# Shaping a nanobody against an Mrr-like domain

The target is the restriction system protein Mrr-like N-terminal domain-containing protein from Chloroflexota.

Target sequence: MVSSDFNREDIEIAVLRAVIELGEKADIKEIYQRISSHLPKLSQQEVDKVVRWGKESLVQKDELRFNPLGSYDITDSGKLRVKQSSQT

Starting nanobody, numbered sequentially along the chain: QVQLVESGGGLVQAGGSLRLSCGASGTTSSIFGVGWYRQASGKQRELVASIFSSGTTDYADSVKGRFTISRDNAKNTVYLQMNSLKPEDTAVYYCKATTIRGGTSSSYWGQGTQVTVSS

Co-folded model of the target and the binder:
Amino acid sequence: MVSSDFNREDIEIAVLRAVIELGEKADIKEIYQRISSHLPKLSQQEVDKVVRWGKESLVQKDELRFNPLGSYDITDSGKLRVKQSSQT
Amino acid sequence: QVQLVESGGGLVQAGGSLRLSCGASGTTSSIFGVGWYRQASGKQRELVASIFSSGTTDYADSVKGRFTISRDNAKNTVYLQMNSLKPEDTAVYYCKATTIRGGTSSSYWGQGTQVTVSS
């Protein structure tokens, strides 16, 4: 297994796309369910890790923001990142 | 894309130890996580331990405190150290690599290695 950073971008993009599809804000259960459907080869345990790791990383980068009412809201920088990822 | 080869299985007395290895080759940069699974004769395959690219590990309750999953990134190898082995640990052990690339996932399995624990 190689460096822990090698799949970070793909995980972050998957979480951002899920939040966009859910209307640009989503609670953690909605994100979990959408990631599960997008990445069907992952076990339940693996989906949990993707969602936890992805949302924490994206909040640190200001691509998602936690709303105290229990949702994660995508930011303008998060939307830009997803747009740029689809240009290749 | 990813090939996995397990090794280290064998016959061991109850209370003994074995170390399993899962060597990975191919496009290993896309691996998100590696898990060890086991399948006893006539039973469903069950997850034993997982290690993710972050370093996070998880274990089935039945092996906590006895088994340790670890990795050596320089060798593209994941290990399962099995201590205090019991006859109920007898199974074929498989490693599974899970990849995420371009918003899709794939799974790759090794061939399996037999572990037999005699009483």

All structures and binding effects described here are computed predictions; none has been measured.

## CDR1 and the CDR3 edge

The first candidate changes the binder's I to F at position 31 and S to T at position 105, and the modelled interface deteriorates sharply. In the starting design, I31 in CDR1 rests on target M1, while S105 in CDR3 lies against target L39, K41 and L42 and hydrogen-bonds to the K41 backbone. The candidate has no reliable pose. Added bulk at either site could be responsible, and the starting design remains the baseline.

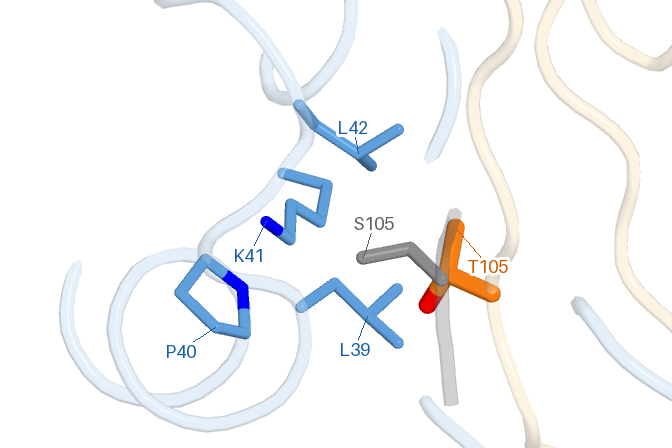
S to T at position 105, overlaid on the earlier pose near target L39, K41 and L42, with the old side chain gray, the new one orange and target residues blue. These views use one predicted model apiece and draw its polar contacts as dashes; the text counts only contacts that most of the models share.

With T to V at position 98 and R to K at position 101, both in CDR3, predicted affinity rises. T98 touches target L42 and hydrogen-bonds to target E46; valine, with a methyl in place of the hydroxyl, keeps only packing against E46. Residue 101 grazes target D10 either way. The local contacts do not explain the gain, though binder I100 acquires a backbone hydrogen bond to target N7, perhaps as the loop settles. Both edits enter the baseline.

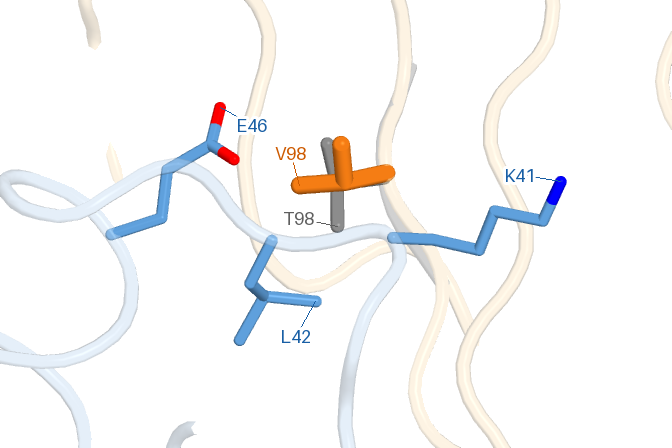
T to V at position 98, beside target K41, L42 and E46.

Changing V to M at position 34 and S to A at position 105 is predicted to diminish binding greatly. V34 in CDR1 sits against target M1 and V2, where a longer chain may not fit, and alanine lacks the hydroxyl that S105 offers the backbone of target K41. No dependable pose emerges to distinguish these possibilities.

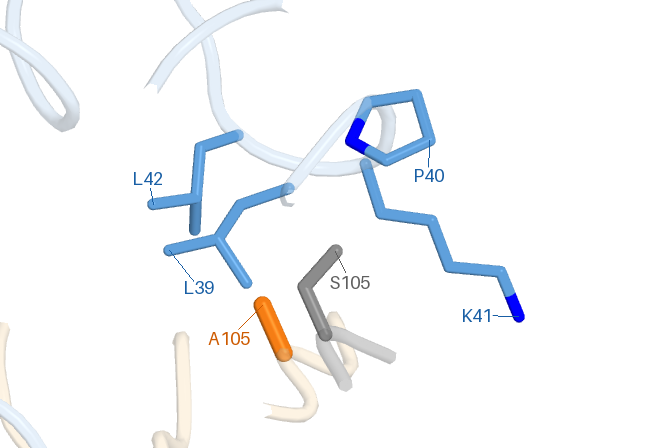
S to A at position 105, beside target L39 through L42.

## The aromatic residues of CDR1 and CDR2

The next candidate pairs F to D at position 52 with T to Y at position 99, and predicted affinity falls steeply. F52 in CDR2 covers target Q45, E46 and K49. Aspartate would remove that broad surface and bring negative charge toward E46, while tyrosine enlarges a CDR3 residue that only brushes target L42. The new contacts cannot be assigned with confidence.

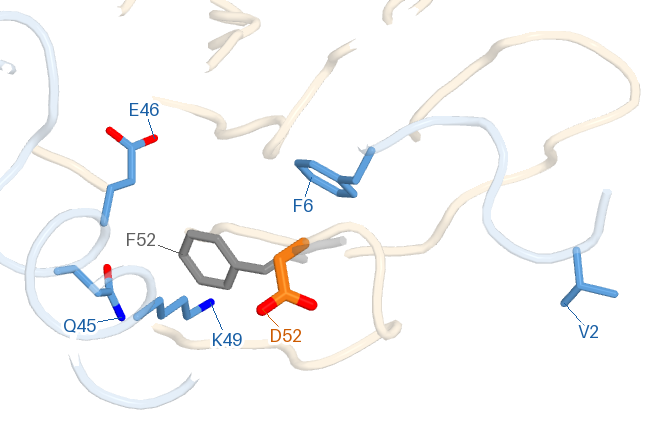
F to D at position 52, near target Q45, E46 and K49.

For F to W at position 52 with S to R at position 53, the modelled interface deteriorates severely, leaving no trustworthy pose. Tryptophan stays aromatic but may be too wide for the space beside target E46 and K49. Binder S53 shares a backbone hydrogen bond with target S4, an approach so close that a long arginine could also be hard to house.

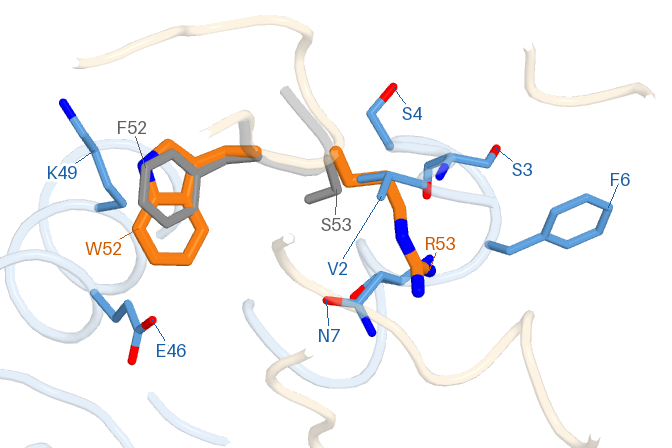
F to W at position 52 and S to R at position 53, overlaid on the earlier pose near target S4, F6, E46 and K49.

Combining F to Y at position 32 with F to I at position 52 brings a large fall in predicted affinity. F32 in CDR1 nestles among target I11, E46, K49 and V50, where an added hydroxyl might be buried without a partner. Isoleucine meanwhile replaces the flat ring of F52 with a branched chain. Either could spoil the packing, but the candidate's placement is too uncertain to tell.

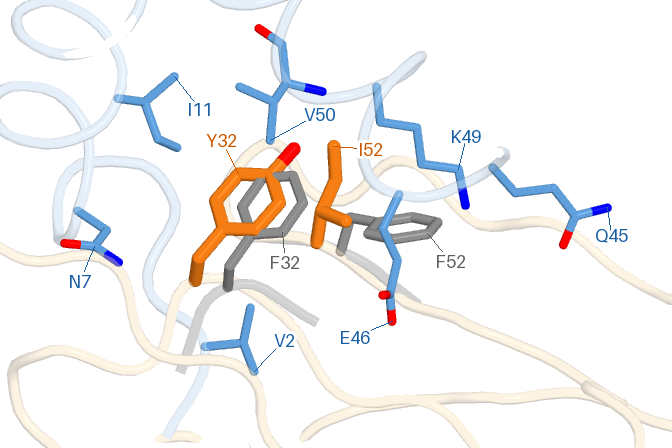
F to Y at position 32 and F to I at position 52, among target I11, Q45, E46, K49 and V50.

S to K at position 29 and F to W at position 32 are together predicted to diminish binding. Residue 29 stays peripheral, skimming target F6. W32 keeps the phenylalanine's partners and adds target F6. Elsewhere some packing is gained, but binder F52 leaves target Q45, and binder N73 and I100 lose backbone hydrogen bonds to target M1 and N7, respectively. The larger ring may fit only by displacing its neighbours.

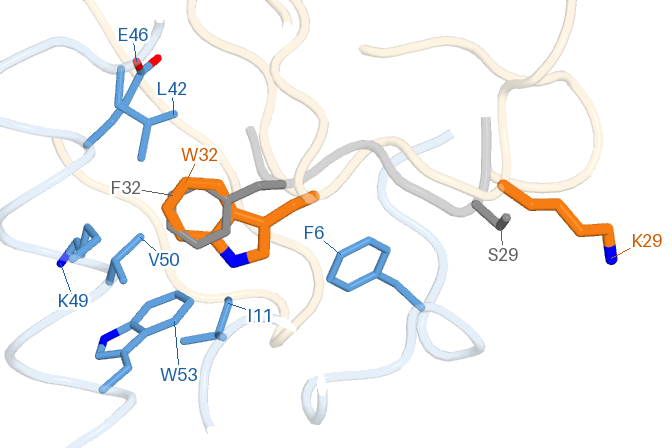
S to K at position 29 and F to W at position 32, with target F6, I11, E46, K49 and V50.

## Around target Q45 and the L39 to L42 loop

When the edits are I to L at position 31 and S to Y at position 50, the modelled interface deteriorates badly and the binder cannot be placed reliably. Both baseline residues make only glancing contact, I31 with target M1, V2 and N7, and S50 in CDR2 with target Q45. Lost contacts therefore explain little, although tyrosine may need more room than is available.

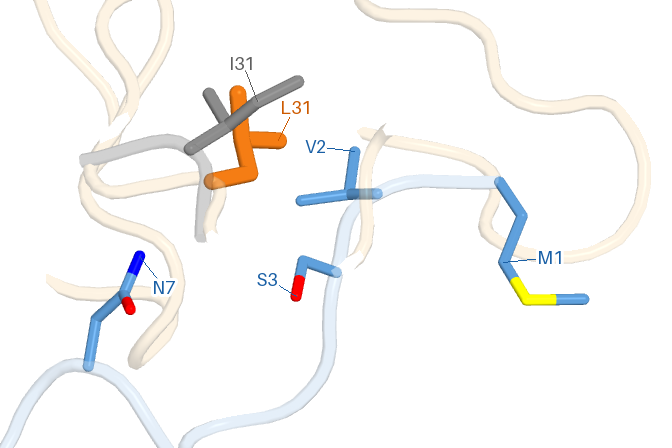
I to L at position 31, near target M1, V2, S3 and N7.

A candidate with K to S at position 96 and S to D at position 105 shows a steep fall in predicted affinity. Binder K96 lies at the fringe of target K41 and E46, and S105 holds the K41 backbone. Making CDR3 more negative might seem to suit that lysine, yet no convincing pose results. Removing a positive charge near target E46 could be part of the cost.

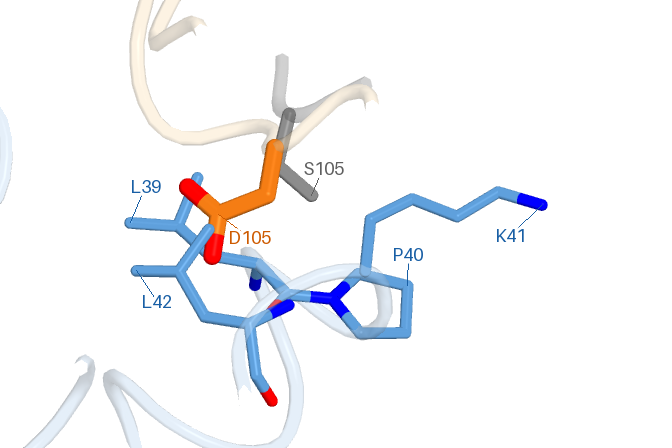
S to D at position 105, overlaid on the earlier pose beside target L39 through L42.

Editing D to S at position 58 and I to Q at position 100 is predicted to diminish binding strongly. D58 in CDR2 hydrogen-bonds to target Q45 and forms a salt bridge with target K49, while I100 in CDR3 leans on target L39 and L42. The new pose is unresolved, but the edits plausibly sacrifice both a charge pair and a hydrophobic contact.

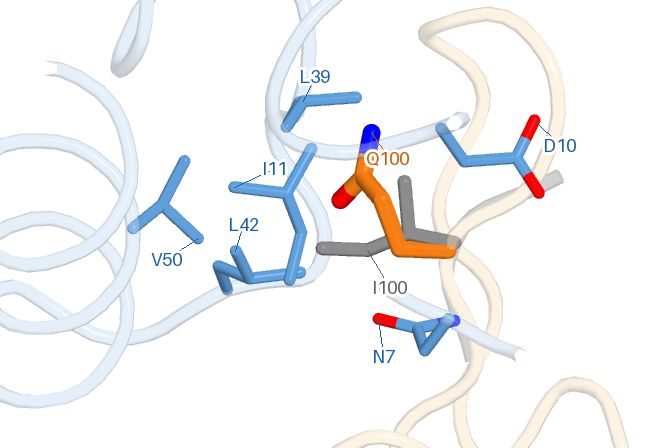
I to Q at position 100, overlaid on the earlier pose near target N7, L39 and L42.

## The CDR2 turn and the target's N-terminus

With S to P at position 53 and T to D at position 56, the modelled interface improves. Proline gives up the backbone hydrogen bond to target S4 and sets its nonpolar ring against target V2, F6 and W53. T56 scarcely reaches target K49, whereas D56 forms a salt bridge with it. Nearby, binder I31 gains packing on target M1 as framework residues N73 and N76 lose theirs. Either edit could supply the benefit, and both join the baseline.

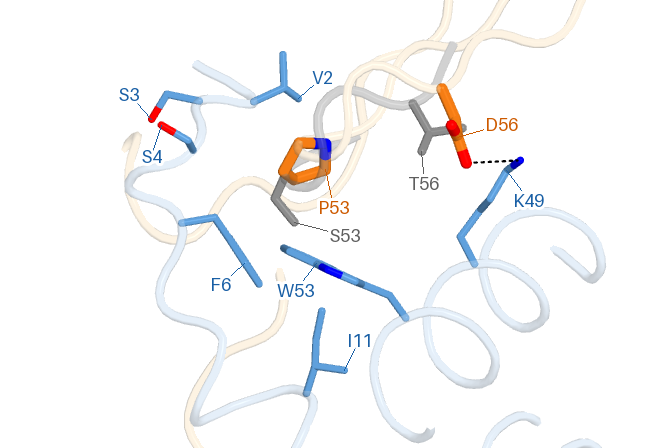
S to P at position 53 and T to D at position 56, with target V2, F6, K49 and W53.

Next come S to T at position 29 and I to W at position 31, and predicted affinity falls. Residue 29 exchanges faint contact with target F6 and N7 for equally faint contact with target M1. W31 meets M1 as isoleucine does, but framework A24 loses that methionine and framework N73 loses target S3. Despite new packing elsewhere, the indole may be nudging the target's N-terminus away from the framework.

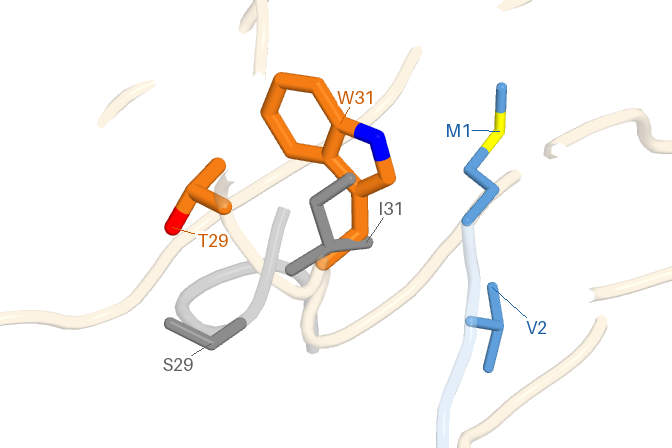
S to T at position 29 and I to W at position 31, beside target M1 and V2.

## Around target D10, I11 and W53

The pairing of I to F at position 100 and S to E at position 105 is predicted to diminish binding greatly. F100 keeps target L39 but leaves L42 for target D10, I11 and A14. E105 retains serine's contacts, including the hydrogen bond to the backbone of target K41, and adds target L42. These contacts do not account for so large a loss; touching more residues need not mean fitting better.

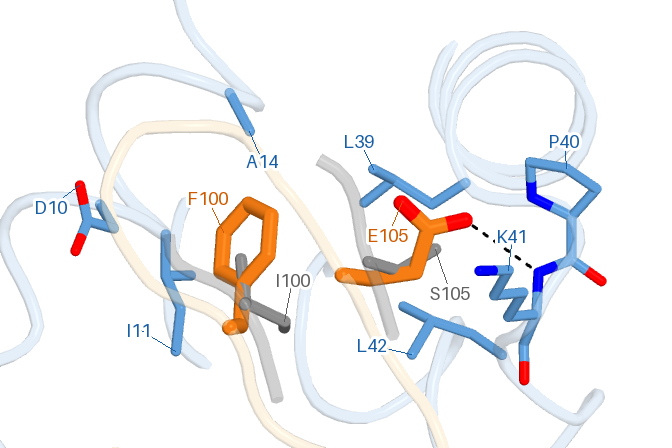
I to F at position 100 and S to E at position 105, with target D10, I11, A14, L39, K41 and L42.

Under P to S at position 53 and K to R at position 101, which restore two starting residues, the modelled interface deteriorates. Serine still meets target V2 and F6, but both it and binder F32 lose target W53. New salt bridges, from binder R101 to target D10 and binder K96 to target E46, do not compensate. This suggests that packing around W53 matters, although proline's effect is not isolated.

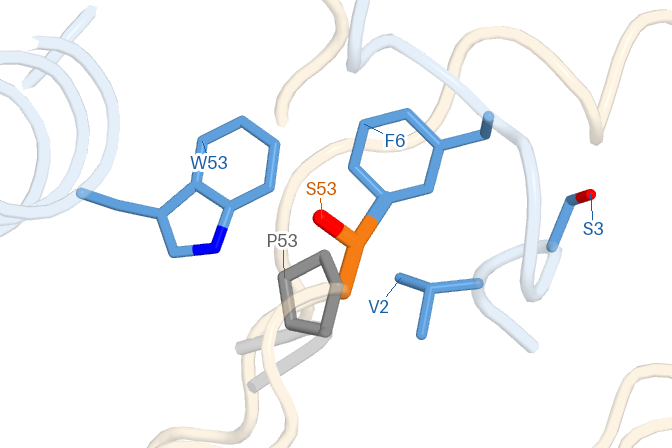
P to S at position 53, near target V2, S3, F6 and W53.

F to H at position 32 with P to Y at position 53 makes predicted affinity fall sharply. Baseline F32 is surrounded by target F6, I11, K49, V50 and W53, a largely nonpolar site that probably suits histidine poorly. Tyrosine may also overfill the space P53 occupies beside target V2, F6 and W53. There is no credible pose in which to check either idea.

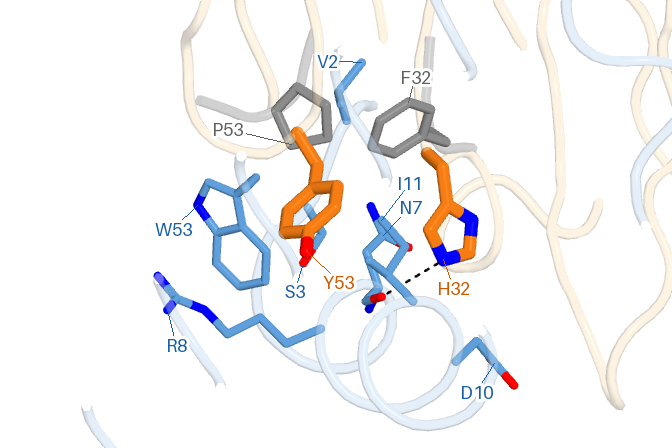
F to H at position 32 and P to Y at position 53, with target V2, N7, I11 and W53.

Changing G to D at position 102 and S to A at position 107, both in CDR3, is predicted to boost binding. Residue 102 keeps its backbone hydrogen bond to target D10, and residue 107 still only grazes target K41. The new aspartate even puts a like charge near D10, so the contacts leave the gain unexplained. Both edits are carried into the baseline.

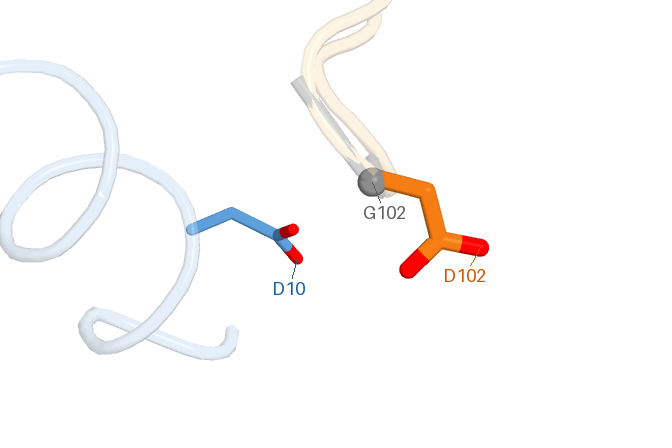
G to D at position 102, beside target D10.

## Residues facing target M1, V2 and E46

With I to W at position 31 and G to E at position 33, the modelled interface deteriorates drastically, with no dependable pose. I31 contacts target M1, and G33 just reaches target V2. Since W31 retains a pose in an earlier candidate, suspicion falls on adding a charged side chain where glycine has none, though the combination could matter.

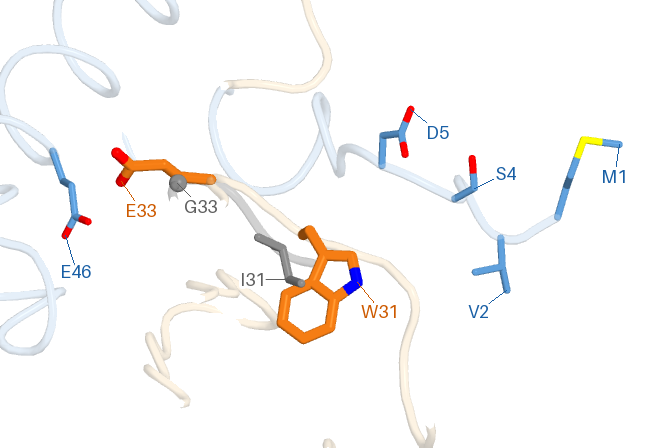
I to W at position 31 and G to E at position 33, near target M1, V2, D5 and E46.

For V to Y at position 98 together with G to N at position 103, predicted affinity falls heavily. V98 sits against target E46, while G103 passes lightly by target D10, H38 and L39. Both edits add bulk, and losing glycine may restrict the shape of CDR3, but the bound arrangement is too uncertain to confirm this.

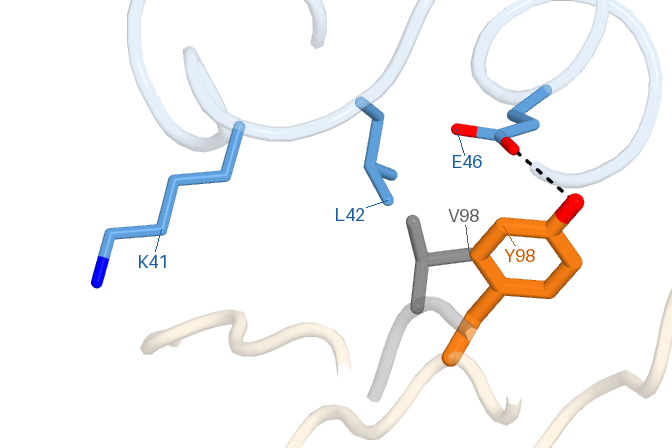
V to Y at position 98, beside target K41, L42 and E46.

## The interface as a whole

The best design carries V98, K101, P53, D56, D102 and A107, and its modelled interface is confidently placed and greatly improved over the start.

Its sequence: QVQLVESGGGLVQAGGSLRLSCGASGTTSSIFGVGWYRQASGKQRELVASIFPSGDTDYADSVKGRFTISRDNAKNTVYLQMNSLKPEDTAVYYCKAVTIKDGTSSAYWGQGTQVTVSS

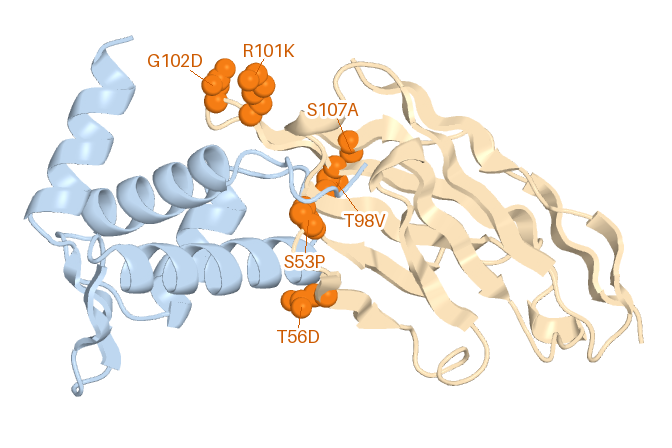
The whole final complex, with the target pale blue, the binder pale orange and side chains that differ from the start as orange spheres.

The predictions favor a closely fitted hydrophobic centre on the binder: phenylalanine at position 32 against target F6, I11, V50 and W53, phenylalanine at 52 across target E46 and K49, and proline at 53 beside target V2, F6 and W53. They favor aspartates at 56 and 58 around target K49, and compact aliphatic residues at 31 and 34, which cradle target M1 with help from the framework. In CDR3, they favor valine at 98 against target E46, isoleucine at 100 on target L39 and L42, and serine at 105 bonded to the backbone of target K41.

Because the edits come in pairs, these individual preferences remain inferences, and the benefit of D102 with A107 has no clear structural cause. The predictions argue against enlarging binder residues 31, 32, 52, 98 or 100, making 32, 52 or 100 polar, or replacing S105. This target appears to want snug, moderately sized nonpolar side chains at the centre, with negative charge placed beside its K49.